Point mutations in a minibinder against zebrafish Ly6/PLAUR domain-containing protein 6

The target was the UPAR/Ly6 domain of Ly6/PLAUR domain-containing protein 6 from Danio rerio.

Target sequence: FKCFTCEDAPDNYECNRWAPDLYCPRESRYCYTHHKMSWDGNTVSVTKRCVPLEDCLQTGCSDIDHEGNRVCTACCEGNICNLPLPRNETDAIFS

Starting binder sequence: QSYLEGFSEEELEEFIDYYVDKYGRSDERRFFEYQERLALSPSAFYRNLYQRMIERYIERREEERRRRAQ

This is the structural model for those sequences.
Amino acid sequence: FKCFTCEDAPDNYECNRWAPDLYCPRESRYCYTHHKMSWDGNTVSVTKRCVPLEDCLQTGCSDIDHEGNRVCTACCEGNICNLPLPRNETDAIFS
Amino acid sequence: QSYLEGFSEEELEEFIDYYVDKYGRSDERRFFEYQERLALSPSAFYRNLYQRMIERYIERREEERRRRAQ
């Protein structure tokens, strides 16, 4: 299976446009997304990876500072399943 | 979007080829924004469609890379 992958992309498009060439390593089971947002909901950073189960045990959203900036993380099982960004507790899930 | 569910498999393949060939390299932002809308659909049909379109995009990119390496 393949995942979208990027590190600290400025938005989802810049992350996804590099659509993967390679299959995930054997020890990885899930596609991971880490979405950092400013208080107004604008995307600050996107990171996507192939990950093992242990990196998916704490999906959800959390506040990262006093300014209301937040991070949402999600995992999914399936080929290229991590195209969309998690934005709230409803979609920041392990699916 | 709903009219695509009435397409035969052959018609869907033609649509996928058309969309990927038209937008995939010339208007990449539009292409990926469309995939994002499909991925957020509650319908498994449209979620499957974006996966097929992304795989076709990757195939075209690999074909182009091989052509340029010759």

All structures and binding outcomes described here came from computation, not experiment.

(1) The first candidate carried A44E in helix 4 of the starting binder, where Ala44 had no stable contact with the target. The mutation was expected to help slightly, and this candidate replaced the starting design as the reference. Glu44 also stayed clear of the target, while binder Ala39 lost its contact with target Pro84. The contacts did not explain the gain.

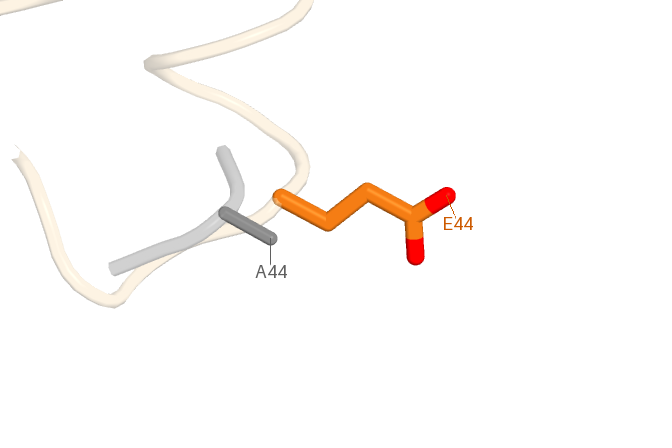
The A44E site, with no target residue near enough to draw; close-ups show the old side chain in gray, the new one in orange and target residues in blue. Each close-up shows one of several predicted models, with close polar atoms joined by dashes; the text goes by what most predictions agree on, which may be fewer bonds.

(2) Q51R replaced a helix 4 glutamine that hydrogen-bonded to the backbone and side chain of target Asn79 and lay against Asn79 and Ile80. It was expected to hurt and was not kept. Arg51 retained the backbone bond and touched target Ile80 and Cys81, but lost the side-chain bond. Among other shifts, helix 3 gained some packing and binder Glu55 lost its salt bridge to target Lys2. The longer, positive side chain may have disturbed the polar pairings around it.

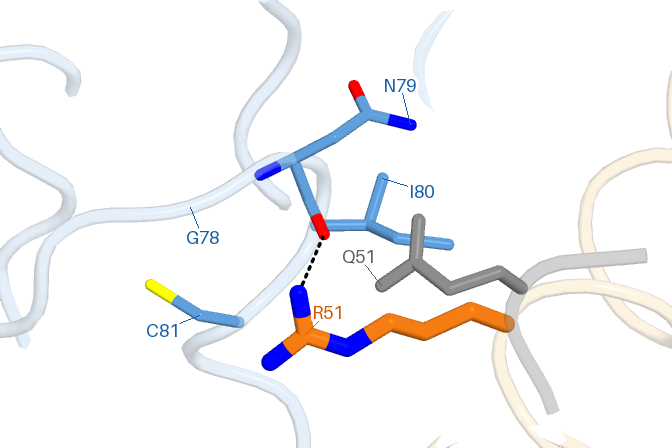
Q51R beside target Gly78, Asn79, Ile80 and Cys81.

(3) Binder Tyr50, in helix 4, hydrogen-bonded to the backbone of target Ile80 and rested on Ile80 and Leu83. Its mutation, Y50M, was expected to hurt greatly and was discarded. The complex could not be modelled with confidence, so the new contacts were unknown. Methionine is hydrophobic but has neither a ring nor a hydroxyl, and either loss could have mattered.

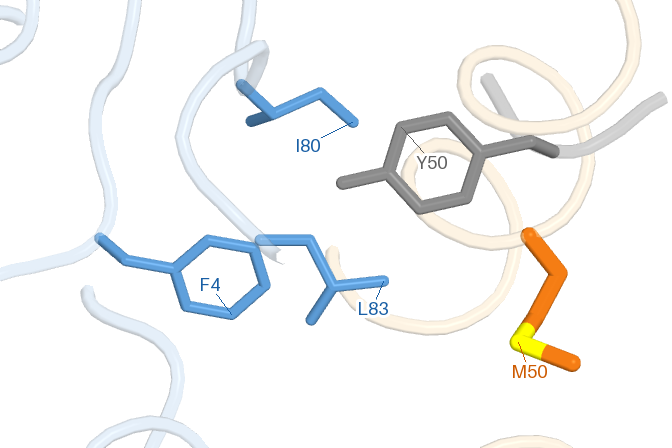
Y50M with target Phe4, Ile80 and Leu83.

(4) E62K reversed the charge of a helix 4 residue that only grazed target Asp21. Predicted binding was essentially unchanged, and the reference stood. Lys62 lay against Asp21 and hydrogen-bonded to its backbone, but also approached the positive charge of target Lys2. Elsewhere, binder Glu36 gained a salt bridge to target Arg87, while helix 4 lost some packing. These gains and losses plausibly cancelled.

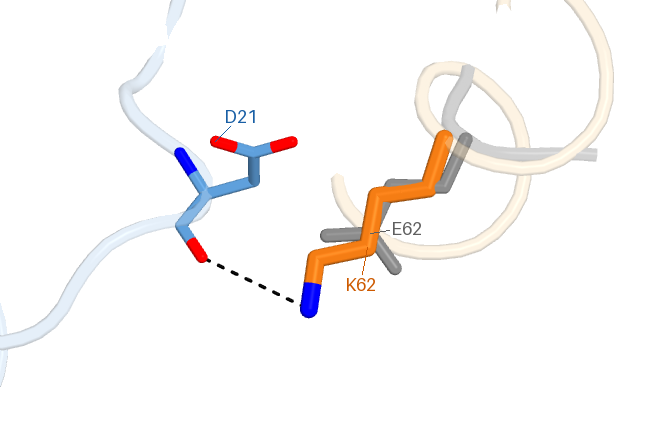
E62K next to target Asp21.

(5) The next candidate carried R29S in helix 3, where Arg29 lay against target Tyr13. This was expected to hurt severely, so arginine was retained. No reliable binding arrangement emerged. Arginine can lay its flat, charged end against an aromatic ring, and losing such an interaction may have unsettled this part of the interface.

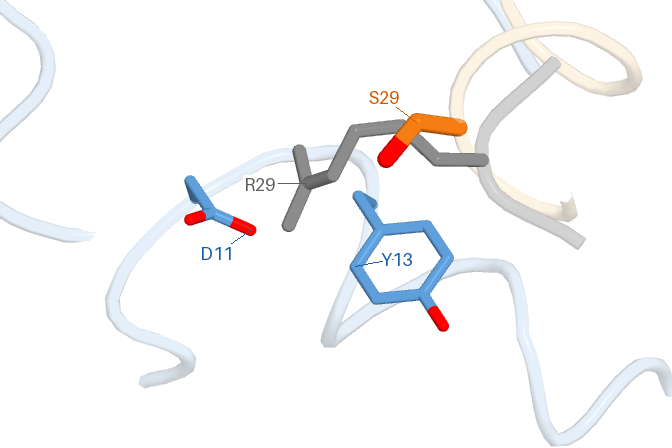
R29S with target Asp11 and Tyr13.

(6) S26T added a methyl group to a binder loop residue with no persistent target contact. The mutation was expected to hurt and was dropped. Thr26 made no steady contact either. Farther away, binder Arg61 gained a hydrogen bond to the backbone of target Trp18, but helix 4 lost some packing and the salt bridge from binder Arg65 to target Asp21. The branched threonine may have altered the loop's shape, although no local contact explained the result.

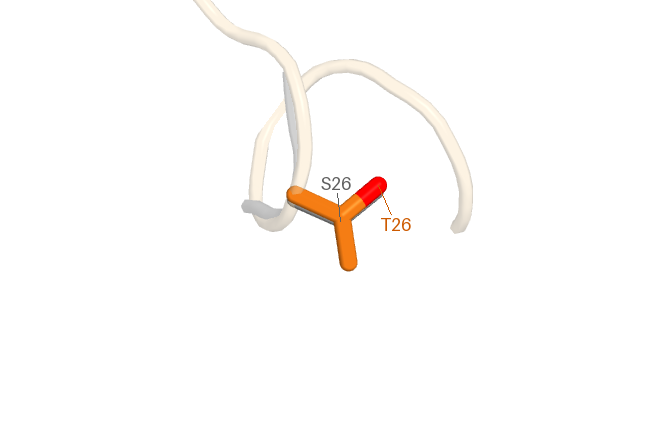
The S26T site, with no target residue close enough to show.

(7) R29L placed leucine at the helix 3 position where arginine contacted target Tyr13. It was expected to hurt badly, and the reference was kept. As with serine, the binder could not be placed with confidence. Neither a small polar residue nor a hydrophobic one substituted for Arg29, suggesting that its reach or charge mattered. Its salt bridge to target Asp11 in the starting model fitted that reading, although the reference lacked that bridge.

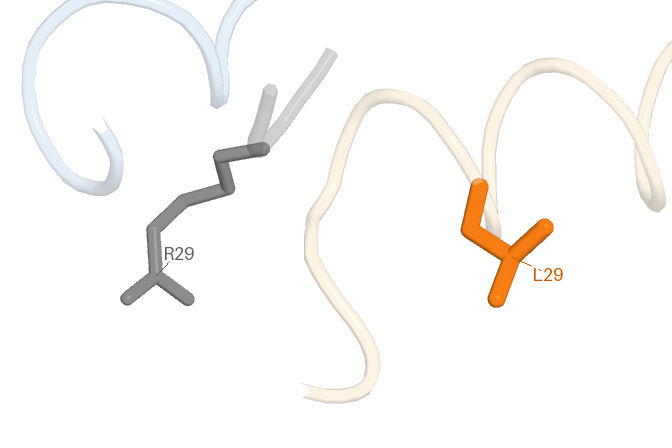
R29L, with the old binder overlaid on the new pose and no target residue near enough to draw.

(8) Binder Glu36, in helix 3, sat against target Leu83 and Pro84, and E36L made it nonpolar. The change was expected to hurt greatly and was rejected. Modelling gave no dependable complex. Despite its nonpolar neighbours, the glutamate may have had a polar role, as its hydrogen bond to target Asn12 in the starting model suggested.

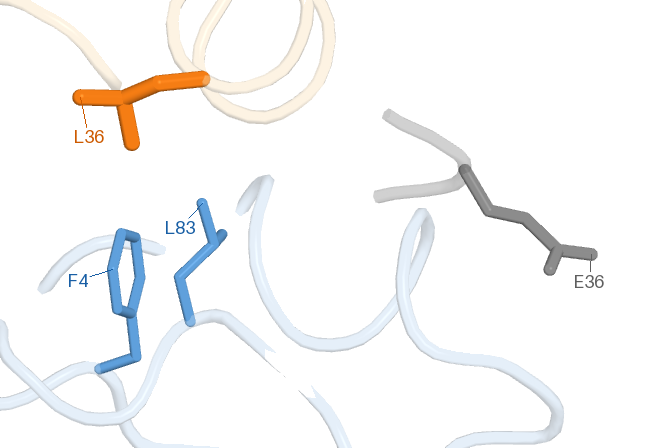
E36L with target Phe4 and Leu83, the old binder overlaid on the new pose.

(9) E36Y exchanged the same glutamate, beside target Leu83 and Pro84, for an aromatic residue. This too was expected to hurt severely, and Glu36 stayed. The binder's placement was again uncertain. Leucine and tyrosine both remove the charge and add nonpolar bulk, so the site may have favored a slim, flexible, charged side chain.

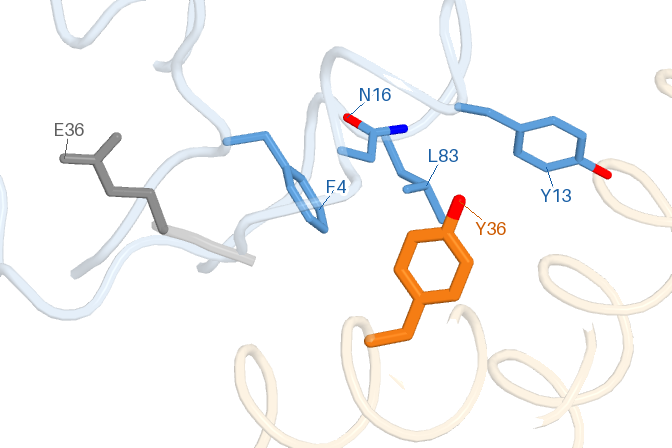
E36Y with target Phe4, Tyr13, Asn16 and Leu83, the old binder overlaid on the new pose.

(10) I58W enlarged a helix 4 residue that touched target Ala19, Pro20 and Asp21. It was expected to help greatly, and the candidate became the reference. Trp58 kept contact with Pro20 and Asp21, reached target Lys2, Phe4 and Ile80, and hydrogen-bonded to the backbone of Ala19. The broad indole ring probably covered surface that isoleucine could not reach, while adding a hydrogen-bond donor. That apparently outweighed the loss of hydrogen bonds from binder Glu28 to target Tyr13 and from binder Glu55 to target Asn79, as well as the new proximity of Glu55 to the negative Asp21.

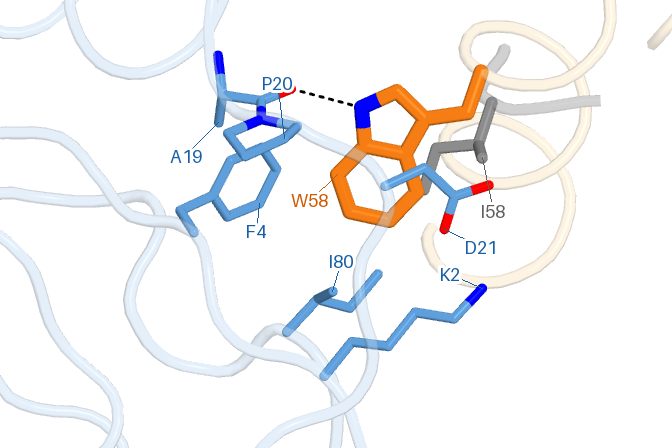
I58W among target Lys2, Phe4, Ala19, Pro20, Asp21 and Ile80.

(11) In helix 3, Q35M replaced a glutamine that only brushed target Leu83. The mutation was expected to help a little and was carried into the reference. Met35 made equally marginal contact, and binder Gln51 lost its hydrogen bond to the backbone of target Asn79. A flexible, nonpolar side chain may have suited the nearby leucine better, but the contacts showed no clear cause.

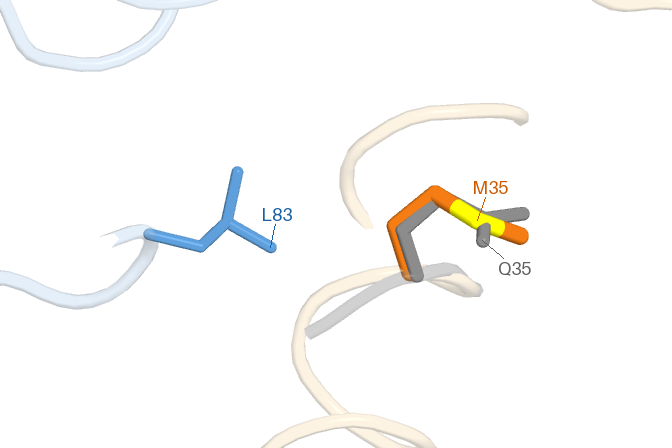
Q35M near target Leu83.

(12) Binder Ile54, in helix 4, nestled against target Phe4 and Ile80. I54W was expected to hurt greatly and was not adopted. Trp54 kept both partners and added target Leu83, while contacts shifted along helix 3. Binder Glu28 and Glu36 gained hydrogen bonds, but Glu28 lost its packing against target Arg17, and binder Glu36 and Leu40 lost theirs against target Pro84. Isoleucine probably already filled this space, so the larger ring may have displaced its neighbours.

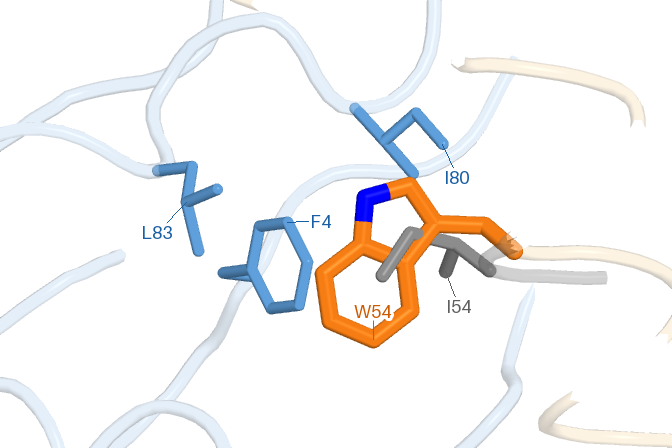
I54W with target Phe4, Ile80 and Leu83.

(13) M35Y changed the helix 3 methionine that lightly touched target Leu83. Tyrosine was expected to hurt badly, leaving Met35 in place. No trustworthy model of the complex was obtained. Because glutamine and methionine were both accommodated, the position may have had room for a flexible chain but not for a rigid ring.

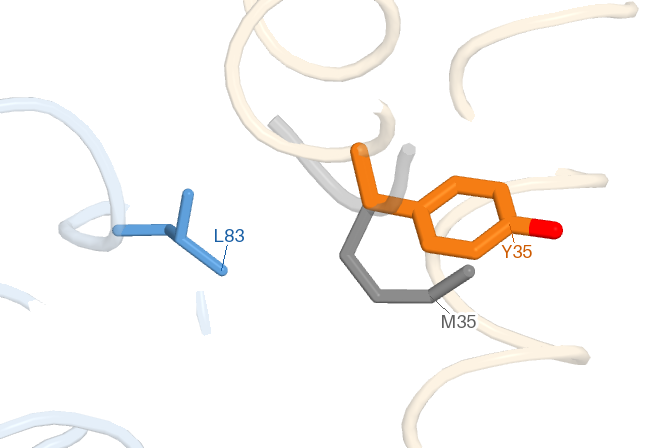
M35Y beside target Leu83.

(14) R61Y removed a helix 4 arginine that hydrogen-bonded to the backbone of target Arg17 and Ala19. The candidate was set aside because the mutation was expected to hurt greatly. Tyr61 made no lasting target contact, and binder Tyr57 and Trp58 also lost their backbone bonds to Arg17 and Ala19, respectively. Arginine's long reach and hydrogen-bond donors probably held this stretch of helix against the target.

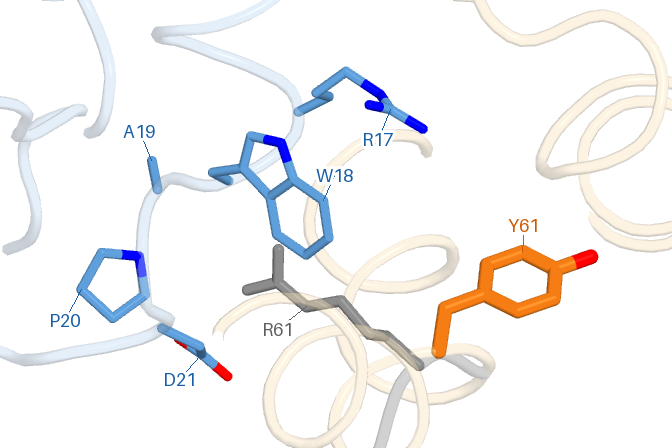
R61Y with target Arg17, Trp18, Ala19, Pro20 and Asp21.

(15) L40W enlarged a helix 3 residue that rested on target Pro84. It was expected neither to help nor to hurt appreciably, and leucine was retained. Trp40 kept that contact, reached target Asp91 and hydrogen-bonded to the backbone of target Cys81. Binder Met35 and Glu36 also gained contacts, but Glu36 left Pro84, and binder Glu28 and Tyr57 lost interactions with target Arg17. The gains seemed to be offset by these losses.

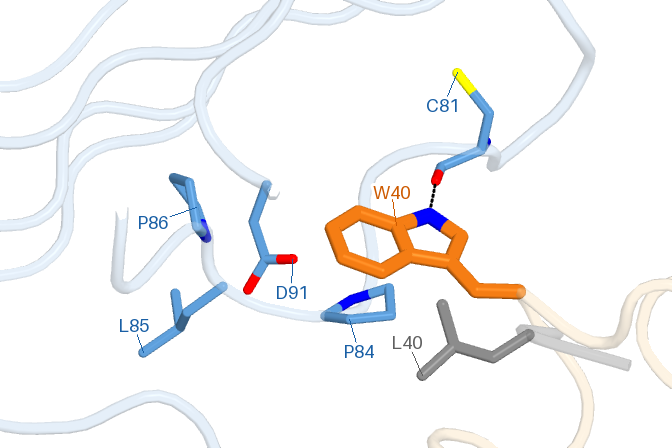
L40W with target Cys81, Pro84, Leu85, Pro86 and Asp91.

The best design was candidate 11, which combined A44E, I58W and Q35M. Its interface was modelled with confidence, and it was predicted to bind far better than the starting design.

Final binder sequence: QSYLEGFSEEELEEFIDYYVDKYGRSDERRFFEYMERLALSPSEFYRNLYQRMIERYWERREEERRRRAQ

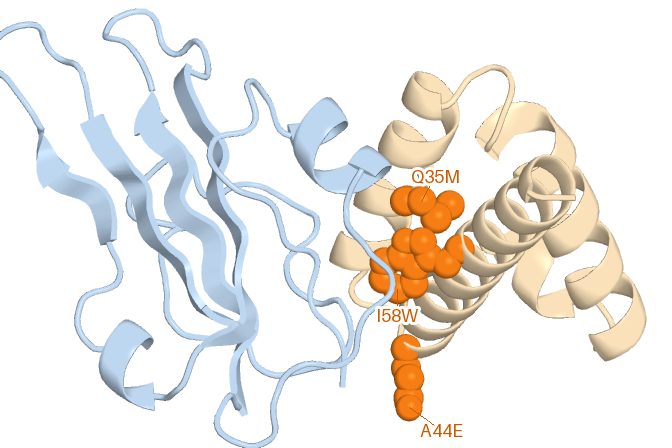
The final complex, with the target in pale blue, the binder in pale orange and the side chains changed by Q35M, A44E and I58W as orange spheres.

Overall, the predictions favored a binder whose helix 4 covered the target's hydrophobic Phe4, Ile80 and Leu83 and hydrogen-bonded to nearby backbone. On the binder, this meant tyrosine at 50, glutamine over arginine at 51, a compact isoleucine at 54, a broad tryptophan at 58 and a long hydrogen-bond donor, arginine, at 61. In helix 3, they favored keeping the charged Arg29 against target Tyr13 and Glu36 against target Pro84, with a slight preference for flexible methionine at 35. Binder Glu28, Phe32, Glu55 and Tyr57 also formed part of the interface but were not varied, while the mutations at 40, 44 and 62 mattered little. The predictions argued against aromatic bulk at 35 or 54, methionine at 50, threonine at 26, and the uncharged replacements tried at 29, 36 and 61. A new aromatic ring was favored only at 58, where it reached additional target surface and added a backbone hydrogen bond.